# Side-chain swaps in a minibinder for a cyanobacterial adhesin-like protein

A lone tryptophan stands among the aliphatic strand residues of this site, which is bordered by loops and short helical stretches. The target is a surface-adhesin protein E-like domain-containing protein from Cyanophyceae, and the binder has 77 residues.

Target sequence: MQGLRDLRLRRLISTLGATTLFVGLLGGAGLSQDAWVRLLTDDDNEIWYVNPNSIQRNGPIRFFWVYRDASANRPILVERGRNAYGMTAYLSADCRSGAVRIRAAEFFDENSTLVTKLAPGDRGPAGNAFRGHPVAQAVARYVCDR

Starting binder: MSIKEGILAELIFFLGLNGPSSSGNSDMTAEEFMEKLDELIASSASLEKIFELYLRLSPEERERAIEELLREVREEE

Backbone model:
Amino acid sequence: MQGLRDLRLRRLISTLGATTLFVGLLGGAGLSQDAWVRLLTDDDNEIWYVNPNSIQRNGPIRFFWVYRDASANRPILVERGRNAYGMTAYLSADCRSGAVRIRAAEFFDENSTLVTKLAPGDRGPAGNAFRGHPVAQAVARYVCDR
Amino acid sequence: MSIKEGILAELIFFLGLNGPSSSGNSDMTAEEFMEKLDELIASSASLEKIFELYLRLSPEERERAIEELLREVREEE
Repeated sequence: MQGLRDLRLRRLISTLGATTLFVGLLGGAGLSQDAWVRLLTDDDNEIWYVNPNSIQRNGPIRFFWVYRDASANRPILVERGRNAYGMTAYLSADCRSGAVRIRAAEFFDENSTLVTKLAPGDRGPAGNAFRGHPVAQAVARYVCDR
Repeated sequence: MSIKEGILAELIFFLGLNGPSSSGNSDMTAEEFMEKLDELIASSASLEKIFELYLRLSPEERERAIEELLREVREEE
């Protein structure tokens, strides 16, 4: 299990490094364009990454992917006895207000196997004032400077 | 329509199990949270009110509440 988990995790992070070099060489291929930039380590020792190549602009709104690594911490969630330590999330940030919303998320165990997913899209309560959250601020600041 | 799926995703992402540990009354149970959440939803309460309620939970009760929310979301599908 250790080797498989290390391979899956190393593929995510190592692919970022190798993909950066590989993308520079291949150009135009459209493959391996994904590079994950480490954005911050939060107060719970979770590491947040953003994929700058995933950023899509729609006026003042940015849509993009982030990755949350909780492997050195408690599970992000537990479902049917399965612990999720990793999360990919599709977000939107309103660059006028700094509001960030979750559009979709996938949750992975320590072996990078999918545990569950959520796909609220535009559903749920309208806009929130939780813009003071440190991760939300860092994410919005990063994608809105692009 | 699953408003609870949207609430669940926001709670997990922004607050999680380890969110602000000192902002709430630790004696509220996950069961009490779920009852009050239903009332907030019925009254069209804002996400901020829902977050304030969630932050009253201890980390242990947050885990139980998230599990219950997830169960309800899956039953609605």

All structures and outcomes here are computed, with each swap judged from a predicted interface and none measured. Each candidate is compared with the parent sequence, the best design so far. Swaps are always in the binder.

## E to W at position 5, F to M at position 13, L to I at position 47

The candidate ranks far worse. Binder M13 keeps target W48, L91 and I102 but misses V66, M87 and A89, which the phenyl ring reaches. Binder W5 gives up a hydrogen bond to the backbone of target A119, and I47 leaves target P125. Any of these losses could contribute.

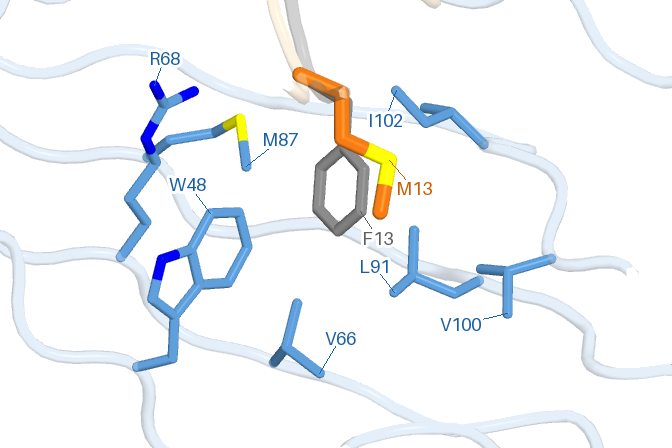
F to M at position 13, with the old side chain gray, the new one orange, and target residues including W48, M87 and L91 blue. Only one of the repeated predictions is pictured each time, with dashes for its possible hydrogen bonds; the text counts only contacts that most of the models share.

## L to N at position 8, A to M at position 9

This pair scores far below the parent sequence, with no reliable placement. In the binder's first helix, L8 normally rests on target L118, and A9 against target I102 and P120. Asparagine may be too polar for the first spot, or methionine too large for the second.

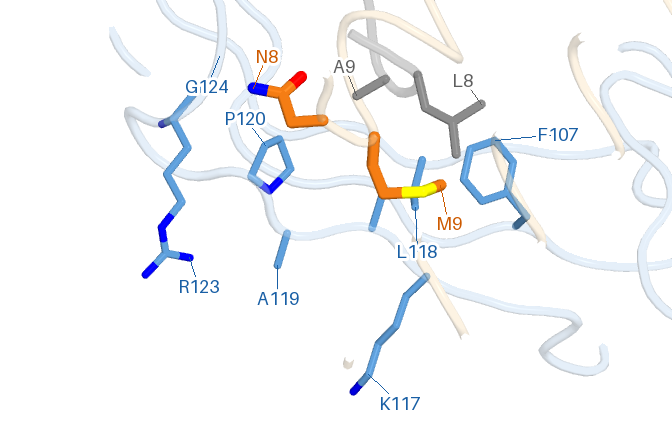
L to N at position 8 and A to M at position 9, overlaid on the earlier pose near target L118 and P120.

## F to E at position 14, L to E at position 70

The modelled interaction gets much weaker, and the binder's position becomes uncertain. Binder F14 lies against target V100, H133 and A136, while L70, in the fourth helix, touches target E79. The swaps would put charge on a largely nonpolar patch and an acid beside an acid, both plausibly costly.

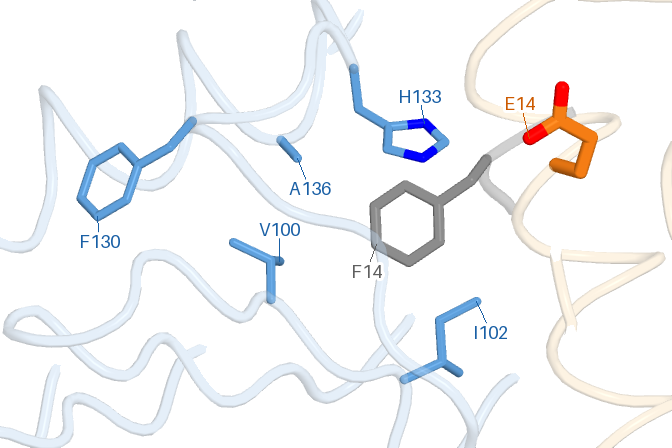
F to E at position 14, with target V100, H133 and A136.

## E to L at position 48, L to I at position 70

Together these rank worse. Binder I70 still meets target E79, but L48, in the third helix, trades glutamate's contacts with target N128 and A129 for a glancing one with F130. That loss is a possible cause, although neither swap is tested alone.

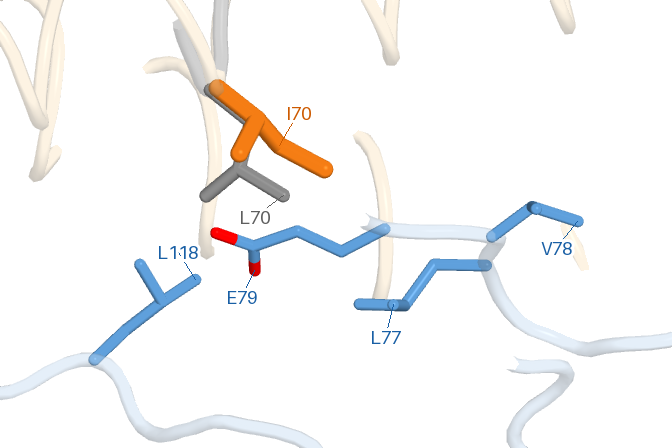
L to I at position 70, beside target L77, V78 and E79.

## L to V at position 47

The ranking is essentially unchanged, so the parent sequence stays. Valine covers target P125 as leucine does, suggesting that a shorter side chain suffices for this contact.

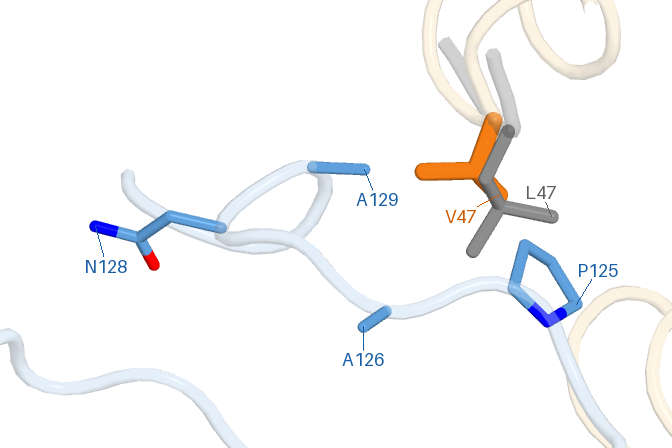
L to V at position 47, near target P125 and A129.

## E to I at position 10, F to R at position 14, R to M at position 74

The result ranks far worse and has no dependable pose. Binder E10 only grazes target V100, R101 and I102, but the other swaps remove more. Arginine replaces the ring at position 14 with a charge, and methionine cannot reproduce binder R74's salt bridge to target E79. Their separate costs are unknown.

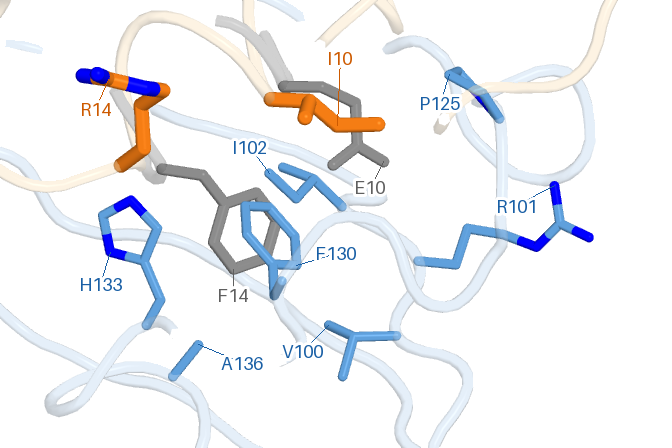
F to R at position 14 and E to I at position 10, with target V100, R101 and H133.

## L to Q at position 8

With this single swap, the candidate scores far below the parent sequence and cannot be placed with confidence. Glutamine offers a polar amide where leucine meets target L118. This small hydrophobic contact appears essential, which could also account for the result with asparagine.

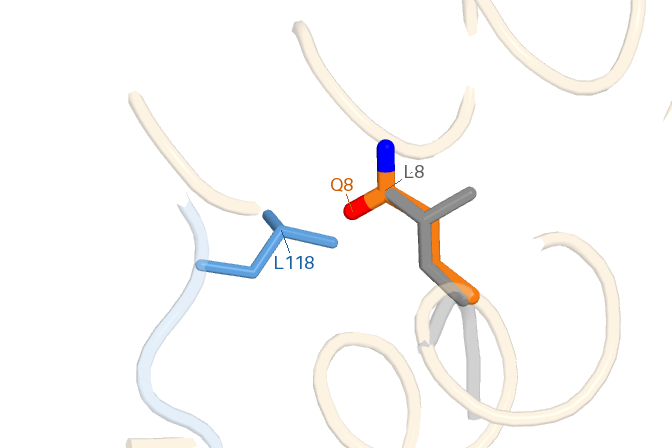
L to Q at position 8, next to target L118.

## R to E at position 74

Reversing the charge makes the modelled interaction much weaker. Binder R74 pairs with target E79 and hydrogen-bonds to T116 and the K117 backbone. Glutamate loses these bonds and sits close to the like charge of E79. Its new salt bridge with target R80 evidently does not compensate.

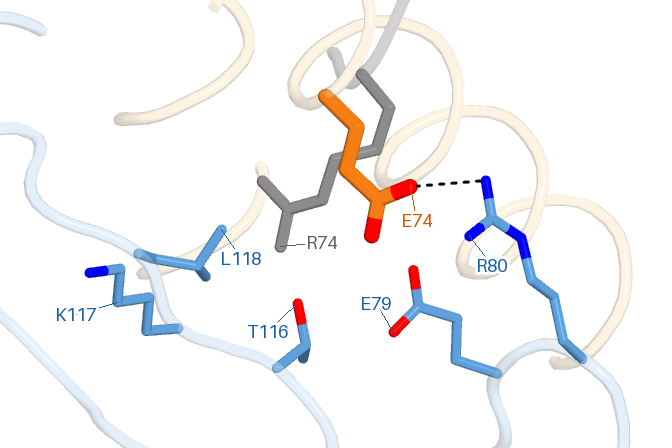
R to E at position 74, among target E79, R80, T116 and K117.

## P to K at position 20, F to L at position 51

This candidate ranks better and becomes the parent sequence. Proline in the binder's loop has no lasting target contact, whereas K20 forms a salt bridge with target D44. Binder L51 keeps the contact with target F130 that phenylalanine makes. The charge pair is an attractive explanation, but the swaps are not separated.

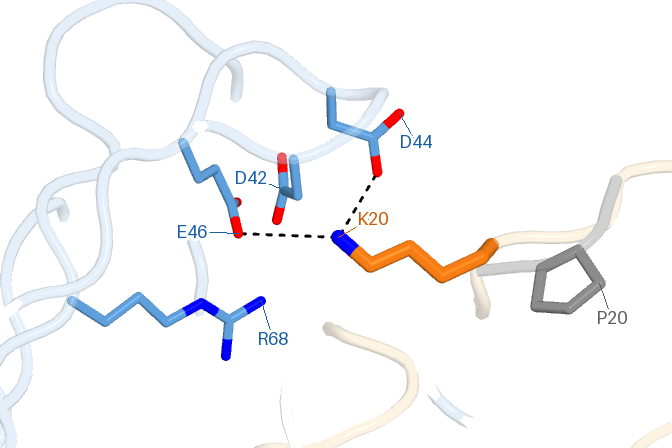
P to K at position 20, near target D42, D44 and E46.

## L to Q at position 47

The modelled interaction gets stronger, and the swap is carried forward. In the current parent sequence, L47 touches target P125, A129 and F130 and shares a backbone hydrogen bond with A126. Glutamine retains these, reaches G127, and hydrogen-bonds to the backbone of N128 and A129. Its amide probably helps by satisfying exposed backbone groups where the target's loop enters a helix.

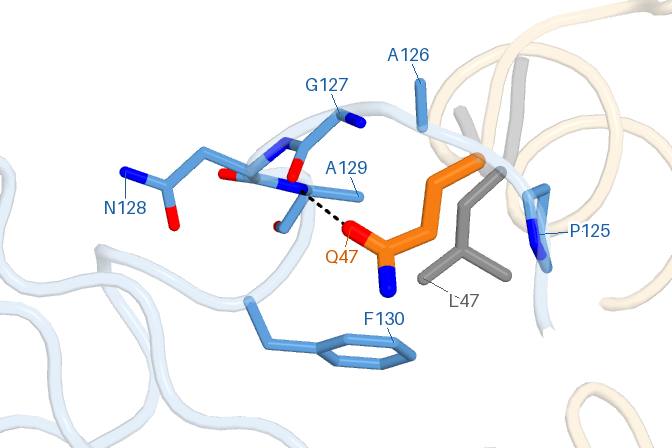
L to Q at position 47, along the target segment from P125 to F130.

## G to F at position 19

The candidate scores about level with the parent sequence and is not kept. Glycine in the binder's loop just brushes target D44, and the added ring finds no stable partner. Small contact shifts elsewhere bring no net benefit.

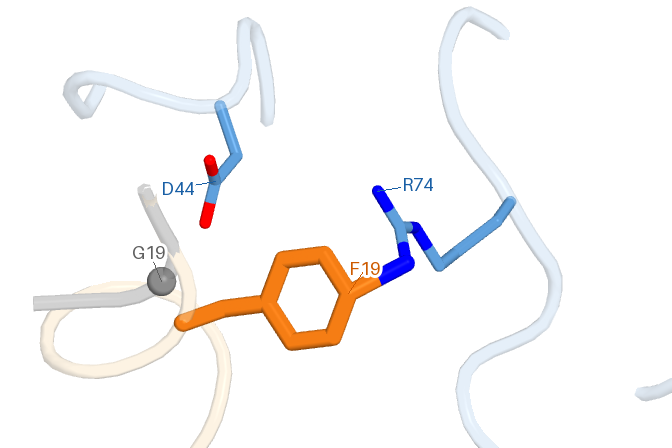
G to F at position 19, with target D44 and R74.

## L to I at position 17

The ranking hardly moves, and the parent sequence stands. Leucine at this loop position makes no consistent target contact, and isoleucine only skims target I76 and L77, apparently too lightly to matter.

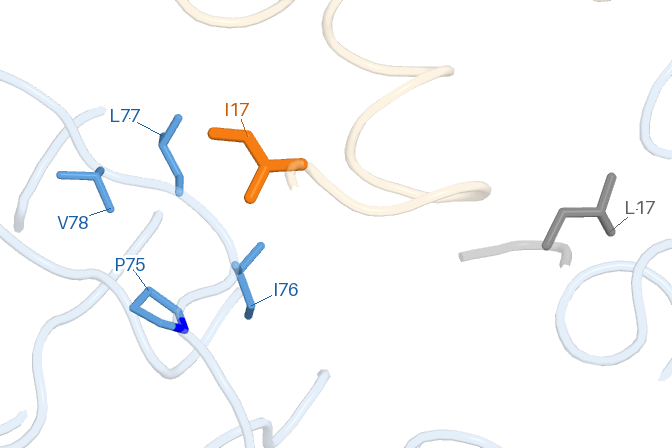
L to I at position 17, with the old binder overlaid on the new pose beside target I76 and L77.

## I to A at position 12, L to I at position 15

These swaps score below the parent sequence. Like isoleucine, binder A12 touches target F107 and hydrogen-bonds through its backbone to target R68. Binder I15 gains only faint contact with target R68 and I76. The contacts do not explain the decline.

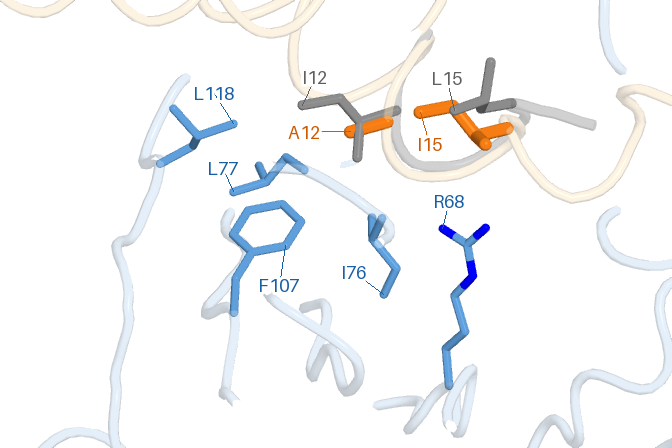
I to A at position 12 and L to I at position 15, near target R68, I76 and F107.

## E to W at position 10

Tryptophan here ranks far worse. Binder E10 lies against target F130, but W10 meets P125 instead. Binder I3 loses target G124 and P125, and binder F13 loses target V66. The bulky ring may displace its neighbors along the first helix.

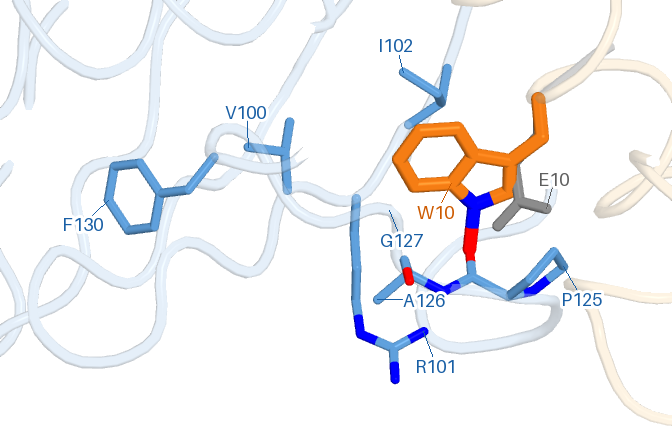
E to W at position 10, with target R101, P125 and F130.

## F to Y at position 13, L to I at position 17

The modelled interaction gets weaker. Binder Y13 holds target W48, L91 and I102 but loses V66, M87, A89 and V135, while binder I17 settles against target I76 and L77. Since the swap at 17 is neutral alone, tyrosine is the likelier cause, its hydroxyl perhaps fitting poorly in this hydrophobic pocket.

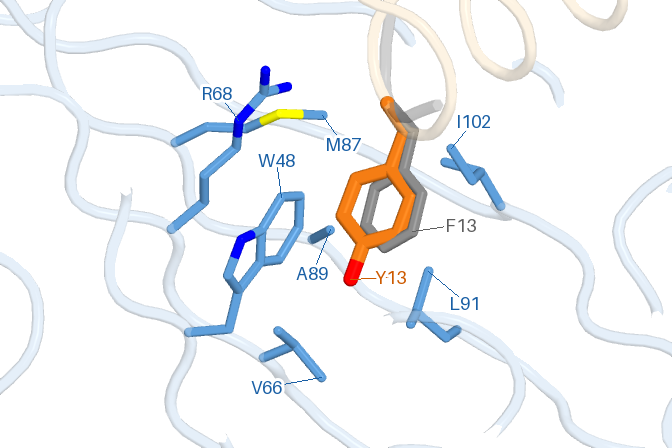
F to Y at position 13, surrounded by target W48, V66, M87, L91 and I102.

## L to M at position 8, I to S at position 12, L to Q at position 51

This combination scores far below the parent sequence, and no credible pose emerges. The original side chains rest on target L118, F107 and F130, respectively. Serine and glutamine bring polar groups to aromatic partners, while methionine lacks leucine's branched shape. No single swap can be blamed.

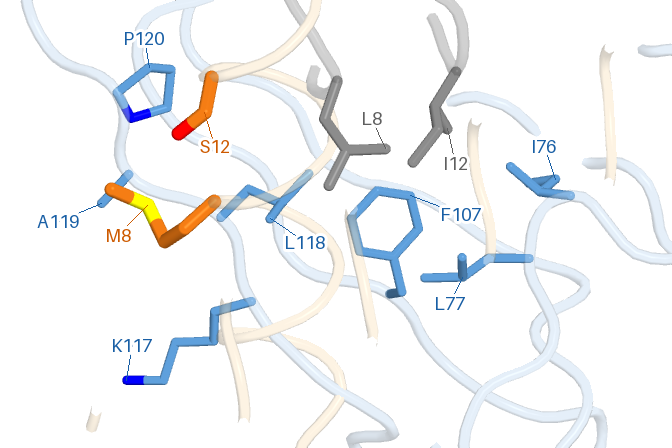
I to S at position 12 and L to M at position 8, overlaid on the earlier pose near target F107 and L118.

## I to A at position 12, L to I at position 17, N to G at position 18

The candidate ranks better and replaces the parent sequence. Binder A12 preserves the contacts with target R68 and F107. Binder I17 now lies along target P75, I76 and L77, with a backbone-to-backbone hydrogen bond to I76. Position 18, previously without a stable partner, grazes target R74. Nearby, the backbone of binder L15 bonds to target R68, and binder S21 to target D44.

Glycine may give the loop the flexibility to settle here, since the other swaps bring no gain in earlier candidates. It is not tested alone, however, so the credit belongs to the combination.

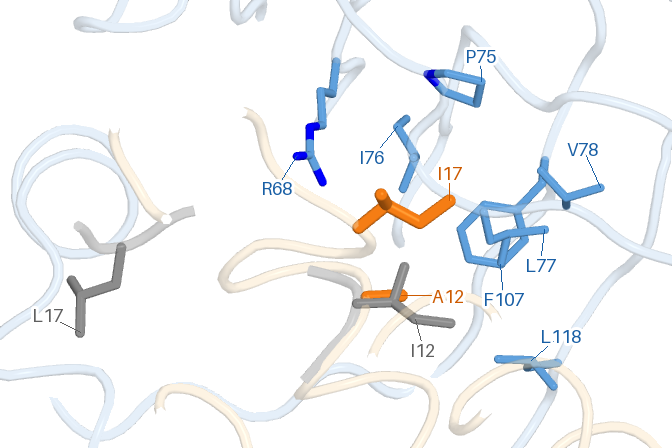
I to A at position 12 and L to I at position 17, with target R68, P75, I76, L77 and F107.

## A to D at position 12, F to T at position 14

The modelled interaction becomes much weaker, leaving the binder without a well-defined pose. Aspartate would place a charge against target F107, and threonine removes the ring that here covers target F130 and H133. Either could disrupt the hydrophobic face of the binder's first helix.

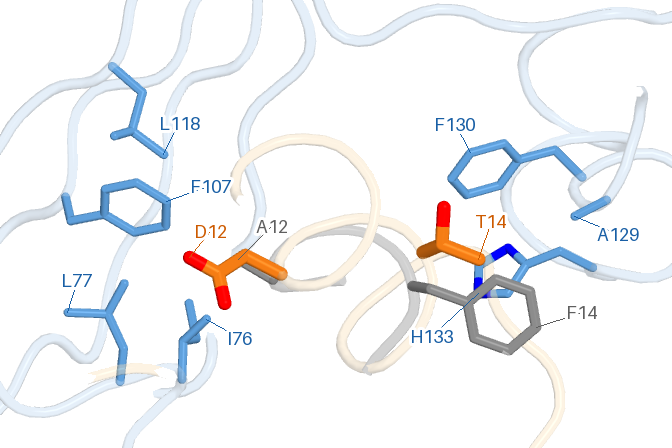
A to D at position 12 and F to T at position 14, overlaid on the earlier pose near target F107, F130 and H133.

## The overall best design

The best design carries A12, I17, G18, K20, Q47 and L51. It ranks far better than the start, and its interface is predicted with confidence.

Final binder: MSIKEGILAELAFFLGIGGKSSSGNSDMTAEEFMEKLDELIASSASQEKILELYLRLSPEERERAIEELLREVREEE

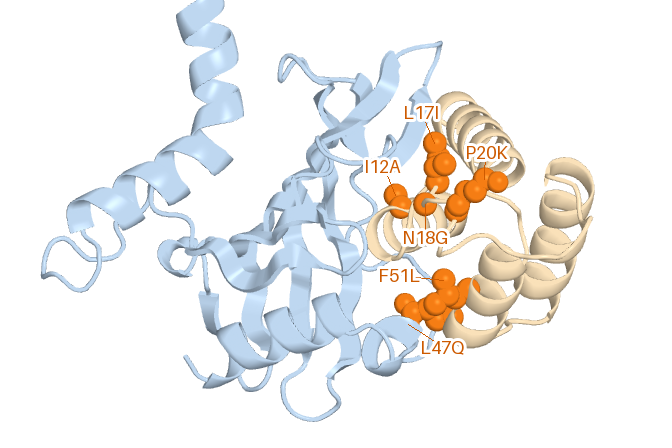
The final complex, with the target pale blue, the binder pale orange, and side chains that differ from the start as orange spheres.

## What this target wants from a binder

The predictions favor a first helix with a hydrophobic face: binder L8 on target L118, F13 in the pocket formed by target W48, M87, A89, L91 and I102, and F14 against target F130 and H133. Every candidate replacing one of these ranks worse, although only position 8 is tested alone. Position 12, beside target F107, accommodates isoleucine or, in the final loop context, alanine.

Around this core, the predictions favor polar groups with specific partners. Binder Q47 bonds to the backbone of target N128 and A129, and binder R74 pairs with target E79. Binder E10 ends up in a salt bridge with target R101. In the binder's loop, I17 with G18 and A12 is favored, allowing backbone pairing with target I76. Binder K20 and L51 arrive together with a gain, but neither retains a steady contact in the final model, so their roles are uncertain.

The clearest things to avoid are a polar amide at binder position 8, a bulky ring at 10 and an acid at 74. Evidence from combined swaps also argues against tyrosine or methionine at 13, and against polar or charged side chains at 12 and 14.